# Substitutions in a minibinder against a Campylobacter ModE family regulator

The target is a ModE family transcriptional regulator from Campylobacter.

Target sequence, possibly a single domain of the protein: MQLSARNQLLVEISEVKRGAVNSEIIAKLDEGENLRAIITEQSEEALGLTVNKKVLFIFKASSVILGKVSNEKDLLISAANKIKGKVCDIKLGAVNAEVIIQTRSNHKISSIITNESVKNLDIKMGDEVLALIKASNILIGVNK

Starting binder sequence: GEEENLEYYEELIDLLDEAIEILEEEGDKEKAFSLYFEFQEKKQEGSKKGLELTPEQAEEVEEKSDEFLDLLQ

A model of the two together, with the target as the first chain:
């Protein structure tokens, strides 16, 4: 387990919402599921972000929050990304665990949480969980 | 097959090693990241085709990927 582990998702931009200070970049994760990143307008322009461009969304595993909810609509939280997945791996360390979830489109998202959190949430293989990811925690990488 | 899986692993590692080498020796972040982006494309393509890495190979790929991103910072 790497405590500095990162998620790197190769995704396609579906929408660019350019603002005066910030731009919101929306990428298709799966049919009906999107990932949203918020970067500066200057970065959006410099990176040449356009619809249909393939990009890397990069975010730390330690920045991914896991929740277990029966209905995600009842979750009132400011995280722009609420991604459903099934627990497909749990890698226990001394004090932290890496929990890997698999989305419907077979993307894998890694979250690093405390062993205490795994116990308190009763996270088990096959559980359906919600990955909460702030749009401002996502870095965007492009090719050229 | 076993041969395709080995070729998949070797291609991923070669791309990562080259990307890291360019960062460490040349400092050309754009060229290095282009190779890293290609690594990610090949990894996704192989996964869709059902190509597999052993647990040890997967760990090595993850470690080198994280090393590259740390160096890029």
């Amino acid at each position: 387990m790497q405590l500095s582990a990162r998620n790197q998702l190769l995704v396609e931009i579906s929408e660019v919402k350019r603002g005066a200070v910030n731009s919101e970049i929306i990428a298709k994760l799966d049919e009906g599921e999107n990932l949203r990143a918020i970067i500066t307008e200057q970065s959006e322009e410099a990176l040449g972000l356009t619809v249909n461009k393939k990009v890397l969304f990069i975010f730390k595993a330690s920045s991914v929050i896991l929740g277990k909810v029966s209905n995600e609509k009842d979750l009132l939280i400011s995280a722009a990304n609420k991604i459903k997945g099934k627990v497909c791996d749990i890698k226990l360390g001394a004090v932290n665990a890496e929990v890997i979830i698999q989305t419907r489109s077979n993307h894998k998202i890694s979250s690093i949480i405390t062993n205490e959190s795994v116990k308190n949430l009763d996270i088990k293989m096959g559980d359906e969980v919600l990955a909460l990811i702030k749009a401002s925690n996502i870095l965007i990488g492009v090719n050229k | 097959g076993e041969e395709e899986n080995l070729e998949y692993y070797e291609e991923l590692i070669d791309l990562l090693d080259e990307a890291i080498e360019i960062l460490e020796e040349e400092g050309d972040k754009e060229k290095a990241f282009s190779l890293y982006f290609e690594f990610q494309e090949k990894k996704q393509e192989g996964s869709k085709k059902g190509l597999e890495l052993t647990p040890e190979q997967a760990e090595e790929v993850e470690e080198k990927s994280d090393e590259f991103l740390d160096l890029l910072q």

All structures and effects described here come from computed predictions of the interface, and none is confirmed by experiment.

## Ser47Thr

Ser47Thr, in the binder's second helix, leaves predicted affinity about the same. Neither serine nor threonine keeps a steady contact with the target, so the added methyl group appears to have nothing to engage. The starting design remains the current lead.

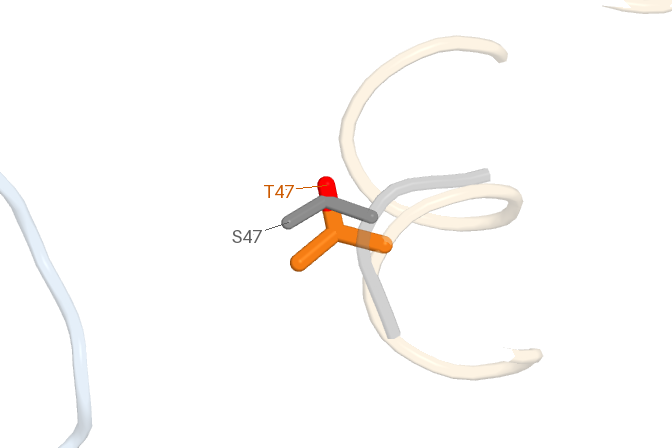
Ser47Thr, with the old side chain in gray and the new in orange; target residues, blue in close-ups, are too distant to appear here. Each close-up shows one of several predicted models, with close polar atoms joined by dashes; the description keeps to bonds found in a majority of the models.

## Leu69Ile

Leu69Ile, in the third helix, gives a poorer predicted binder and is dropped. Leucine rests against target Arg6, Gln8 and Ile58, whereas isoleucine reaches only Arg6, and binder Gln40 loses its hydrogen bond to Gln8. The two side chains are isomers, which points to shape: branching nearer the backbone probably fits this patch less well.

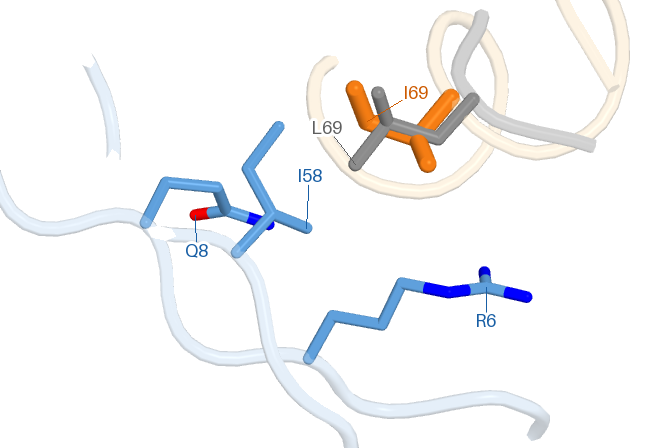
Leu69Ile with target Arg6, Gln8 and Ile58.

## Gln73Tyr

With Gln73Tyr, at the binder's C-terminus, predicted affinity is essentially unchanged. Glutamine only grazes target Arg6, while tyrosine lies against target Leu139, and binder Asp70 gains a hydrogen bond to target Ser4. These additions bring no clear benefit, perhaps because a chain end is costly to hold in place. The current lead stands.

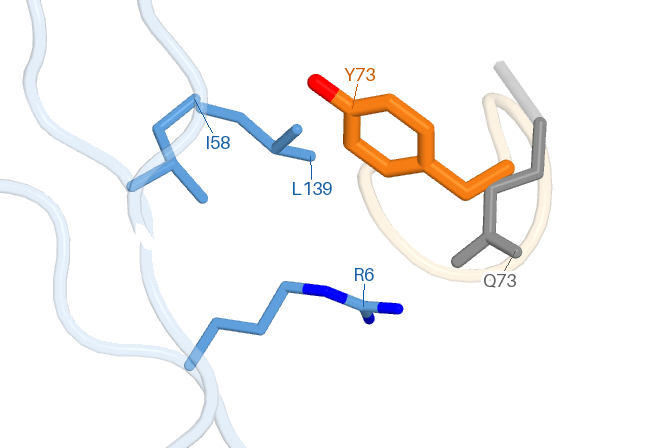
Gln73Tyr with target Arg6, Ile58 and Leu139.

## Glu63Asp

The Glu63Asp candidate is about level with the current lead in predicted affinity and is not kept. Shortening this third-helix side chain preserves its charge and removes only a faint contact with target Gln2, which seems to contribute little.

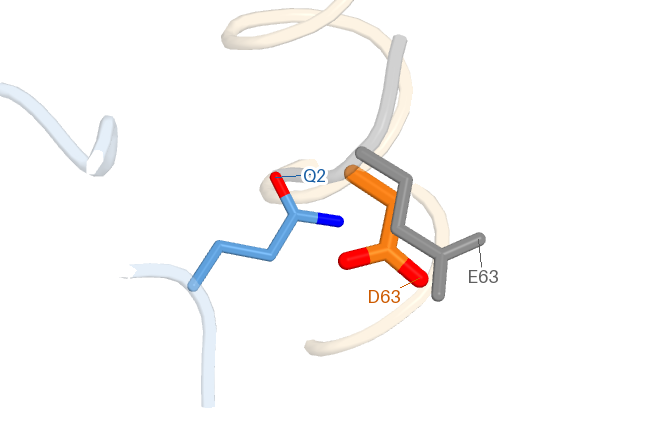
Glu63Asp with target Gln2.

## Tyr36Phe

Tyr36Phe, in the second helix, makes a better predicted binder and becomes the current lead. Both rings sit against target Leu56, so that contact survives removal of the hydroxyl. Meanwhile binder Asp66 gains hydrogen bonds to target Gln8 and the backbone of Arg6. A plausible reading is that a wholly nonpolar ring suits the leucine surface and lets nearby polar groups settle into better positions.

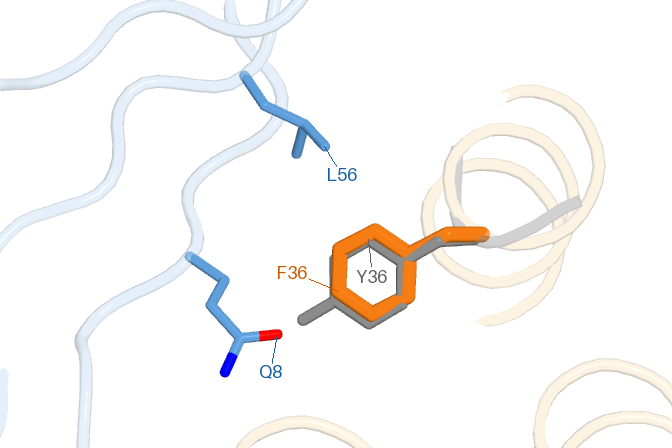
Tyr36Phe with target Gln8 and Leu56.

## Gln40Glu

With Gln40Glu, one turn along the same helix, predicted affinity is lower, and glutamine stays. Glutamate still touches target Leu56 but lacks glutamine's hydrogen bond to target Gln8, and binder Asp66 loses its bonds to Arg6 and Gln8. An amide can donate a hydrogen bond, whereas a carboxylate only accepts. That difference, together with a charge placed beside leucine, may explain the loss.

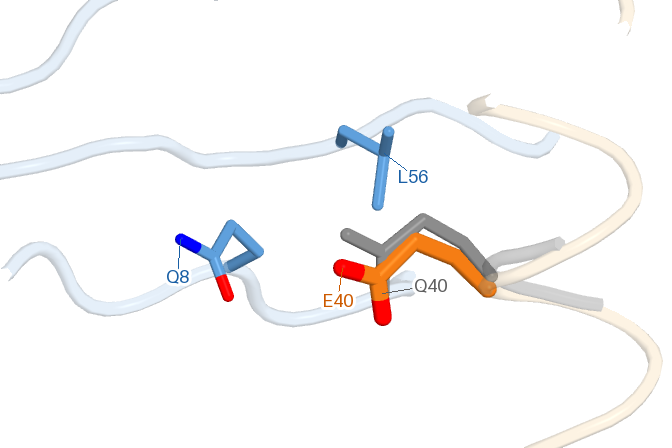
Gln40Glu with target Gln8 and Leu56.

## Glu41Asp

Glu41Asp, also in the second helix, yields a poorer predicted binder and is set aside. Both acids contact target Leu10, and aspartate adds a salt bridge to target Lys54. The contacts do not explain the decline, but they show that a new ion pair need not improve a design.

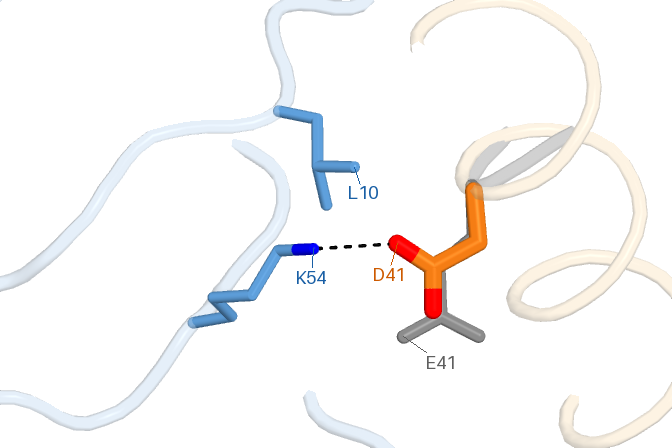
Glu41Asp with target Leu10 and Lys54.

## Gln40His

For Gln40His, predicted affinity is higher, and the substitution joins Phe36 in the current lead. Histidine preserves glutamine's hydrogen bond to target Gln8 and its contact with Leu56, and also lies against Gln8. The imidazole ring probably helps by combining a hydrogen-bonding edge with a flat, rigid face, a good match where polar and nonpolar strand residues meet.

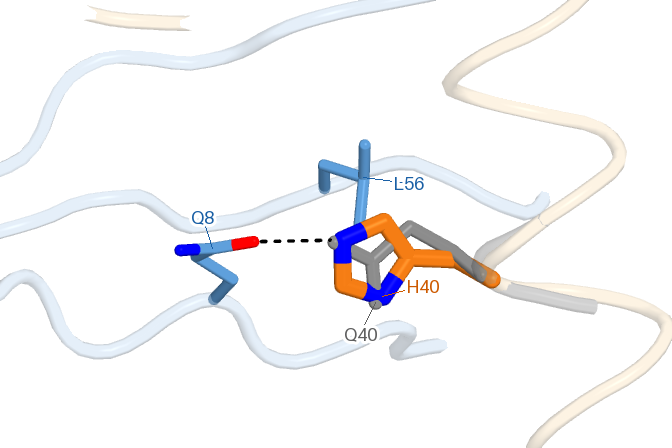
Gln40His with target Gln8 and Leu56.

## Glu63Ala

Glu63Ala makes no appreciable difference to predicted affinity and is not carried forward. Alanine, like glutamate, only brushes target Gln2. Taken with the aspartate candidate, this suggests that neither length nor charge matters much here.

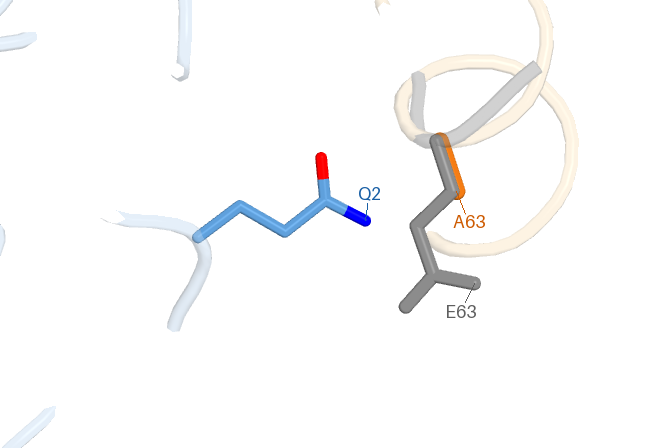
Glu63Ala with target Gln2.

## Phe36Gln

Phe36Gln produces a far poorer predicted binder, so phenylalanine is retained. Glutamine trades the ring's contact with target Leu56 for a hydrogen bond to target Gln8. Binder Asp66 loses its own bond to Gln8, and binder Leu69 parts from target Ile58. The new amide may compete for an occupied partner while leaving a hydrophobic surface poorly covered.

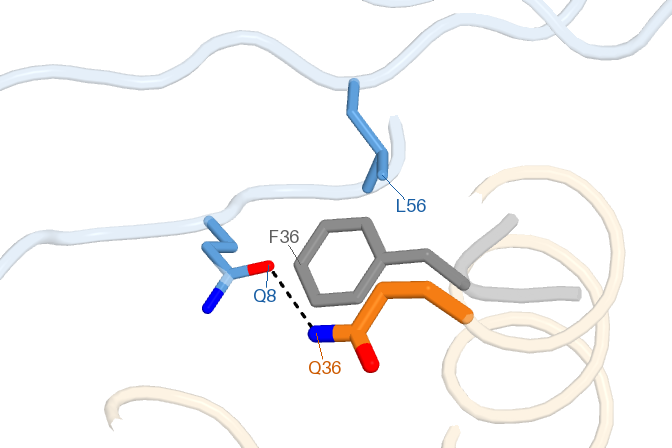
Phe36Gln with target Gln8 and Leu56.

## Asp66Asn

Asp66Asn, in the third helix, is a better predicted binder, and the current lead now carries Tyr36Phe/Gln40His/Asp66Asn. Like aspartate, asparagine rests on target Ala5 and hydrogen-bonds to Gln8 and the backbone of Arg6. It also forms a hydrogen bond to target Gln2. The neutral amide supplies a donor with almost no change in size, and is probably easier to withdraw from water than a carboxylate.

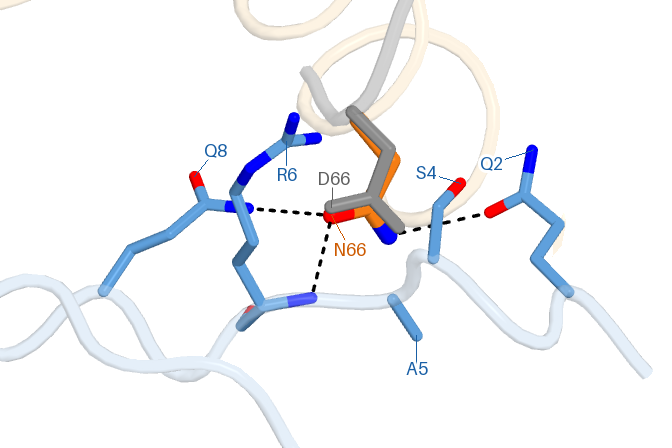
Asp66Asn with target Gln2, Ser4, Ala5, Arg6 and Gln8.

## His40Asn

With His40Asn, predicted affinity is lower, and histidine keeps its place. In the current lead, the ring hydrogen-bonds to target Gln8 and fits against Gln8, Leu10 and Leu56. Asparagine retains only Leu56, and binder Asn66 and Leu69 also lose their links to Gln8. New contacts elsewhere, including binder Phe33 with target Ile58, do not compensate. Since glutamine and histidine both bond to Gln8, asparagine is probably too short.

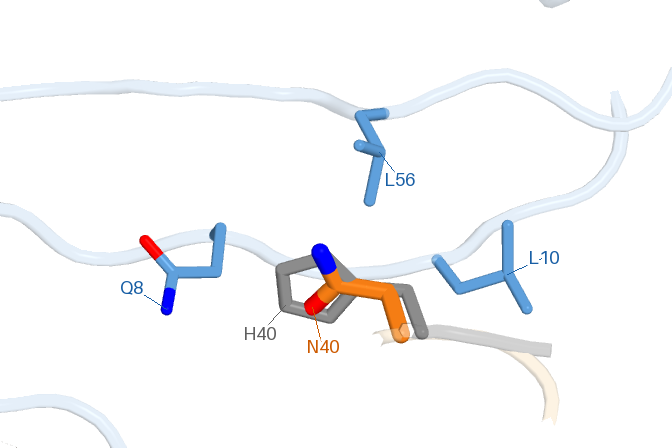
His40Asn with target Gln8, Leu10 and Leu56.

## Glu62Met

Glu62Met, in the third helix, leaves predicted affinity much as it was and is not adopted. Glutamate forms a salt bridge with target Lys91 but also sits near the like charge of target Glu98. Methionine gives up both and merely skims target Gln2, Arg6 and Gln8. The lost attraction and the relieved repulsion may roughly cancel.

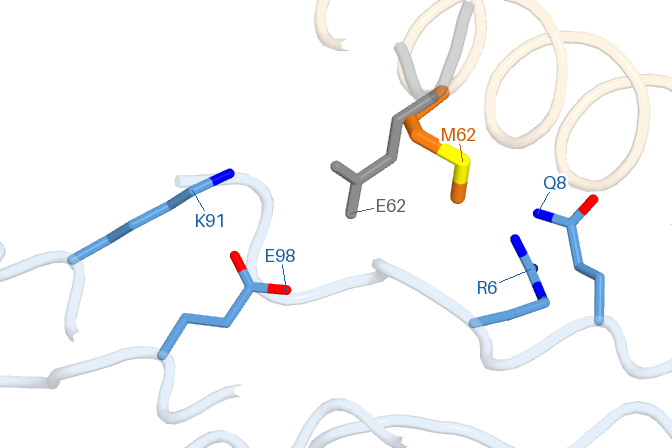
Glu62Met with target Arg6, Gln8, Lys91 and Glu98.

## Gln73Ala

Gln73Ala gives a comparable predicted binder, and the current lead is unchanged. Either residue makes only glancing contact with target Arg6. Binder Phe37 loses touch with target Lys54 at no evident cost. With tyrosine and alanine both tolerated, the terminal side chain appears to matter little.

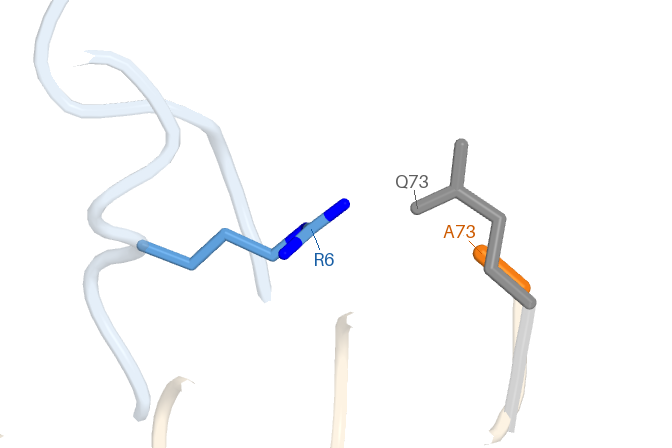
Gln73Ala with target Arg6.

## Phe37Glu

With Phe37Glu, in the second helix, predicted affinity is far lower, and the candidate is discarded. Phenylalanine nestles among target Leu10, Lys54, Val55, Leu56, Val142 and Asn143, spanning strand and loop residues. Glutamate keeps only marginal contact with Lys54, Val142 and Asn143, and binder Gln44 no longer lies against Leu10. Binder Glu30 and Phe33 pick up contacts with Asn143, but these seem a poor exchange for a ring in a largely hydrophobic site.

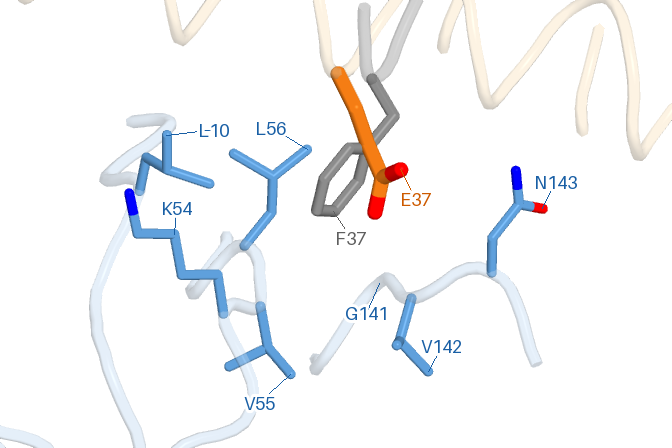
Phe37Glu with target Leu10, Lys54, Val55, Leu56, Val142 and Asn143.

## Phe37Gln

The Phe37Gln candidate is a much poorer predicted binder and is not kept. Glutamine hydrogen-bonds to the backbone of target Asn143 but reproduces none of the ring's broad packing. Because a neutral side chain also fares badly, charge alone is unlikely to explain the glutamate result. Lost nonpolar contact is the likelier common cause.

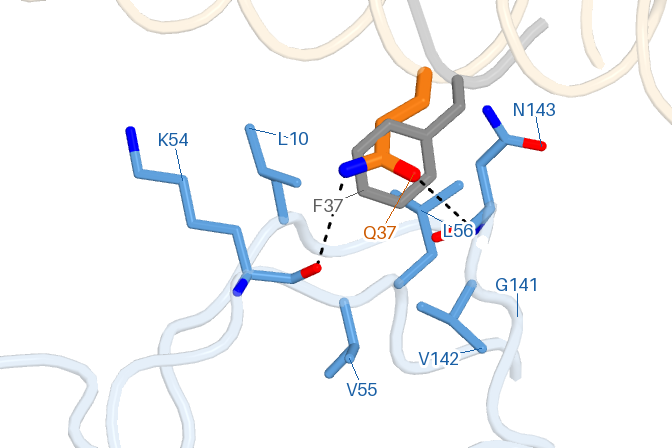
Phe37Gln with target Leu10, Lys54, Val55, Leu56, Val142 and Asn143.

## Phe33Ile

After Phe33Ile, in the second helix, predicted affinity holds about steady, and the current lead stays. Phenylalanine covers target Leu56, Gly141 and Val142, while isoleucine scarcely reaches Val142 and Asn143. Among other shifts, binder Ser34 loses its hydrogen bond to Asn143, while binder Phe37 gains contact with Gly141 and binder Asn66 adds hydrogen bonding to target Arg6. The gains may offset the losses, making this ring more replaceable than its contacts suggest.

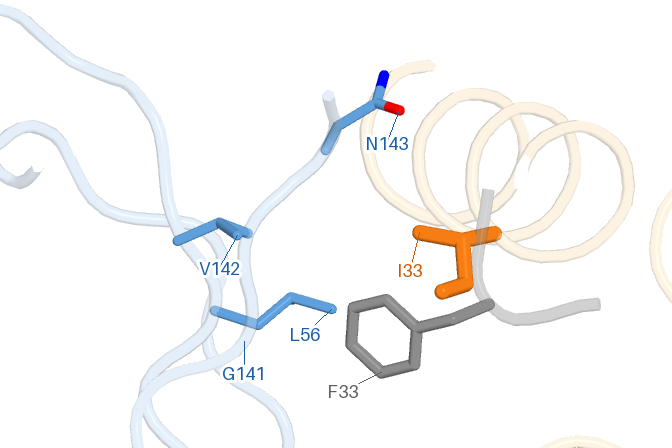
Phe33Ile with target Leu56, Gly141, Val142 and Asn143.

## Phe37His

Phe37His lowers predicted affinity, so phenylalanine remains. Histidine stays against target Leu56 and Asn143 and hydrogen-bonds to the backbone of Lys54, but gives up Leu10, Val55 and Val142. The penalty is smaller than with glutamate or glutamine, consistent with a smaller, more polar ring partly filling a site that favors phenylalanine.

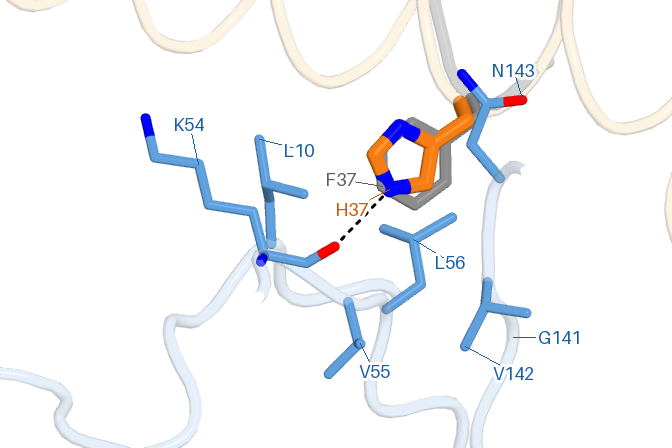
Phe37His with target Leu10, Lys54, Val55, Leu56, Val142 and Asn143.

## Tyr36Phe/Gln40His/Asp66Asn

The best design overall carries Tyr36Phe/Gln40His/Asp66Asn. It is a far better predicted binder than the starting design, and its interface is modelled with confidence.

Final binder sequence: GEEENLEYYEELIDLLDEAIEILEEEGDKEKAFSLFFEFHEKKQEGSKKGLELTPEQAEEVEEKSNEFLDLLQ

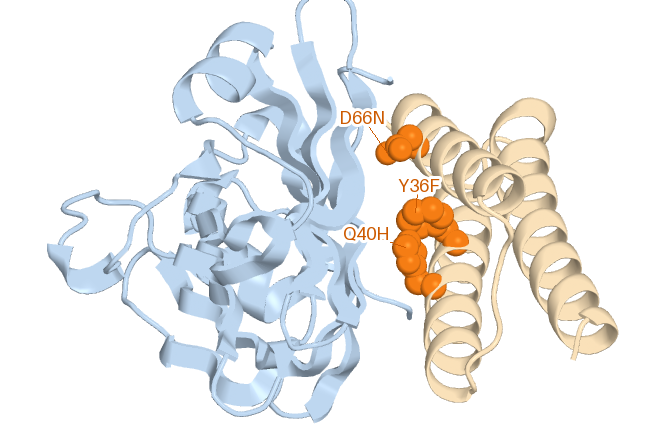
The final complex, with the target in pale blue, the binder in pale orange and the side chains of Tyr36Phe/Gln40His/Asp66Asn as orange spheres.

## What the target wants from a binder

The predictions favor nonpolar rings on the binder's second helix, facing the surface around target Leu56. Phe37 appears to be the main anchor, reaching from target Leu10 to the loop at Val142 and Asn143, and every replacement tried lowers predicted affinity. At binder position 36, phenylalanine is preferred to tyrosine and strongly preferred to glutamine. On the third helix, position 69 favors leucine, which reaches target Gln8 and Ile58, over isoleucine.

Beside this hydrophobic patch, the predictions favor uncharged side chains that can hydrogen-bond to target Gln8. Of those tried, histidine is best at binder position 40 and asparagine at 66. The substitutions tried at positions 33, 47, 62, 63 and 73 make little difference.

The changes to avoid, according to the predictions, are polar replacements for binder Phe36 or Phe37, an acid or a shorter amide at position 40, and shortening Glu41 to aspartate. At positions 36 and 37, a new hydrogen bond does not make up for lost hydrophobic packing, whereas each favored substitution preserves the residue's existing contacts and adds others nearby.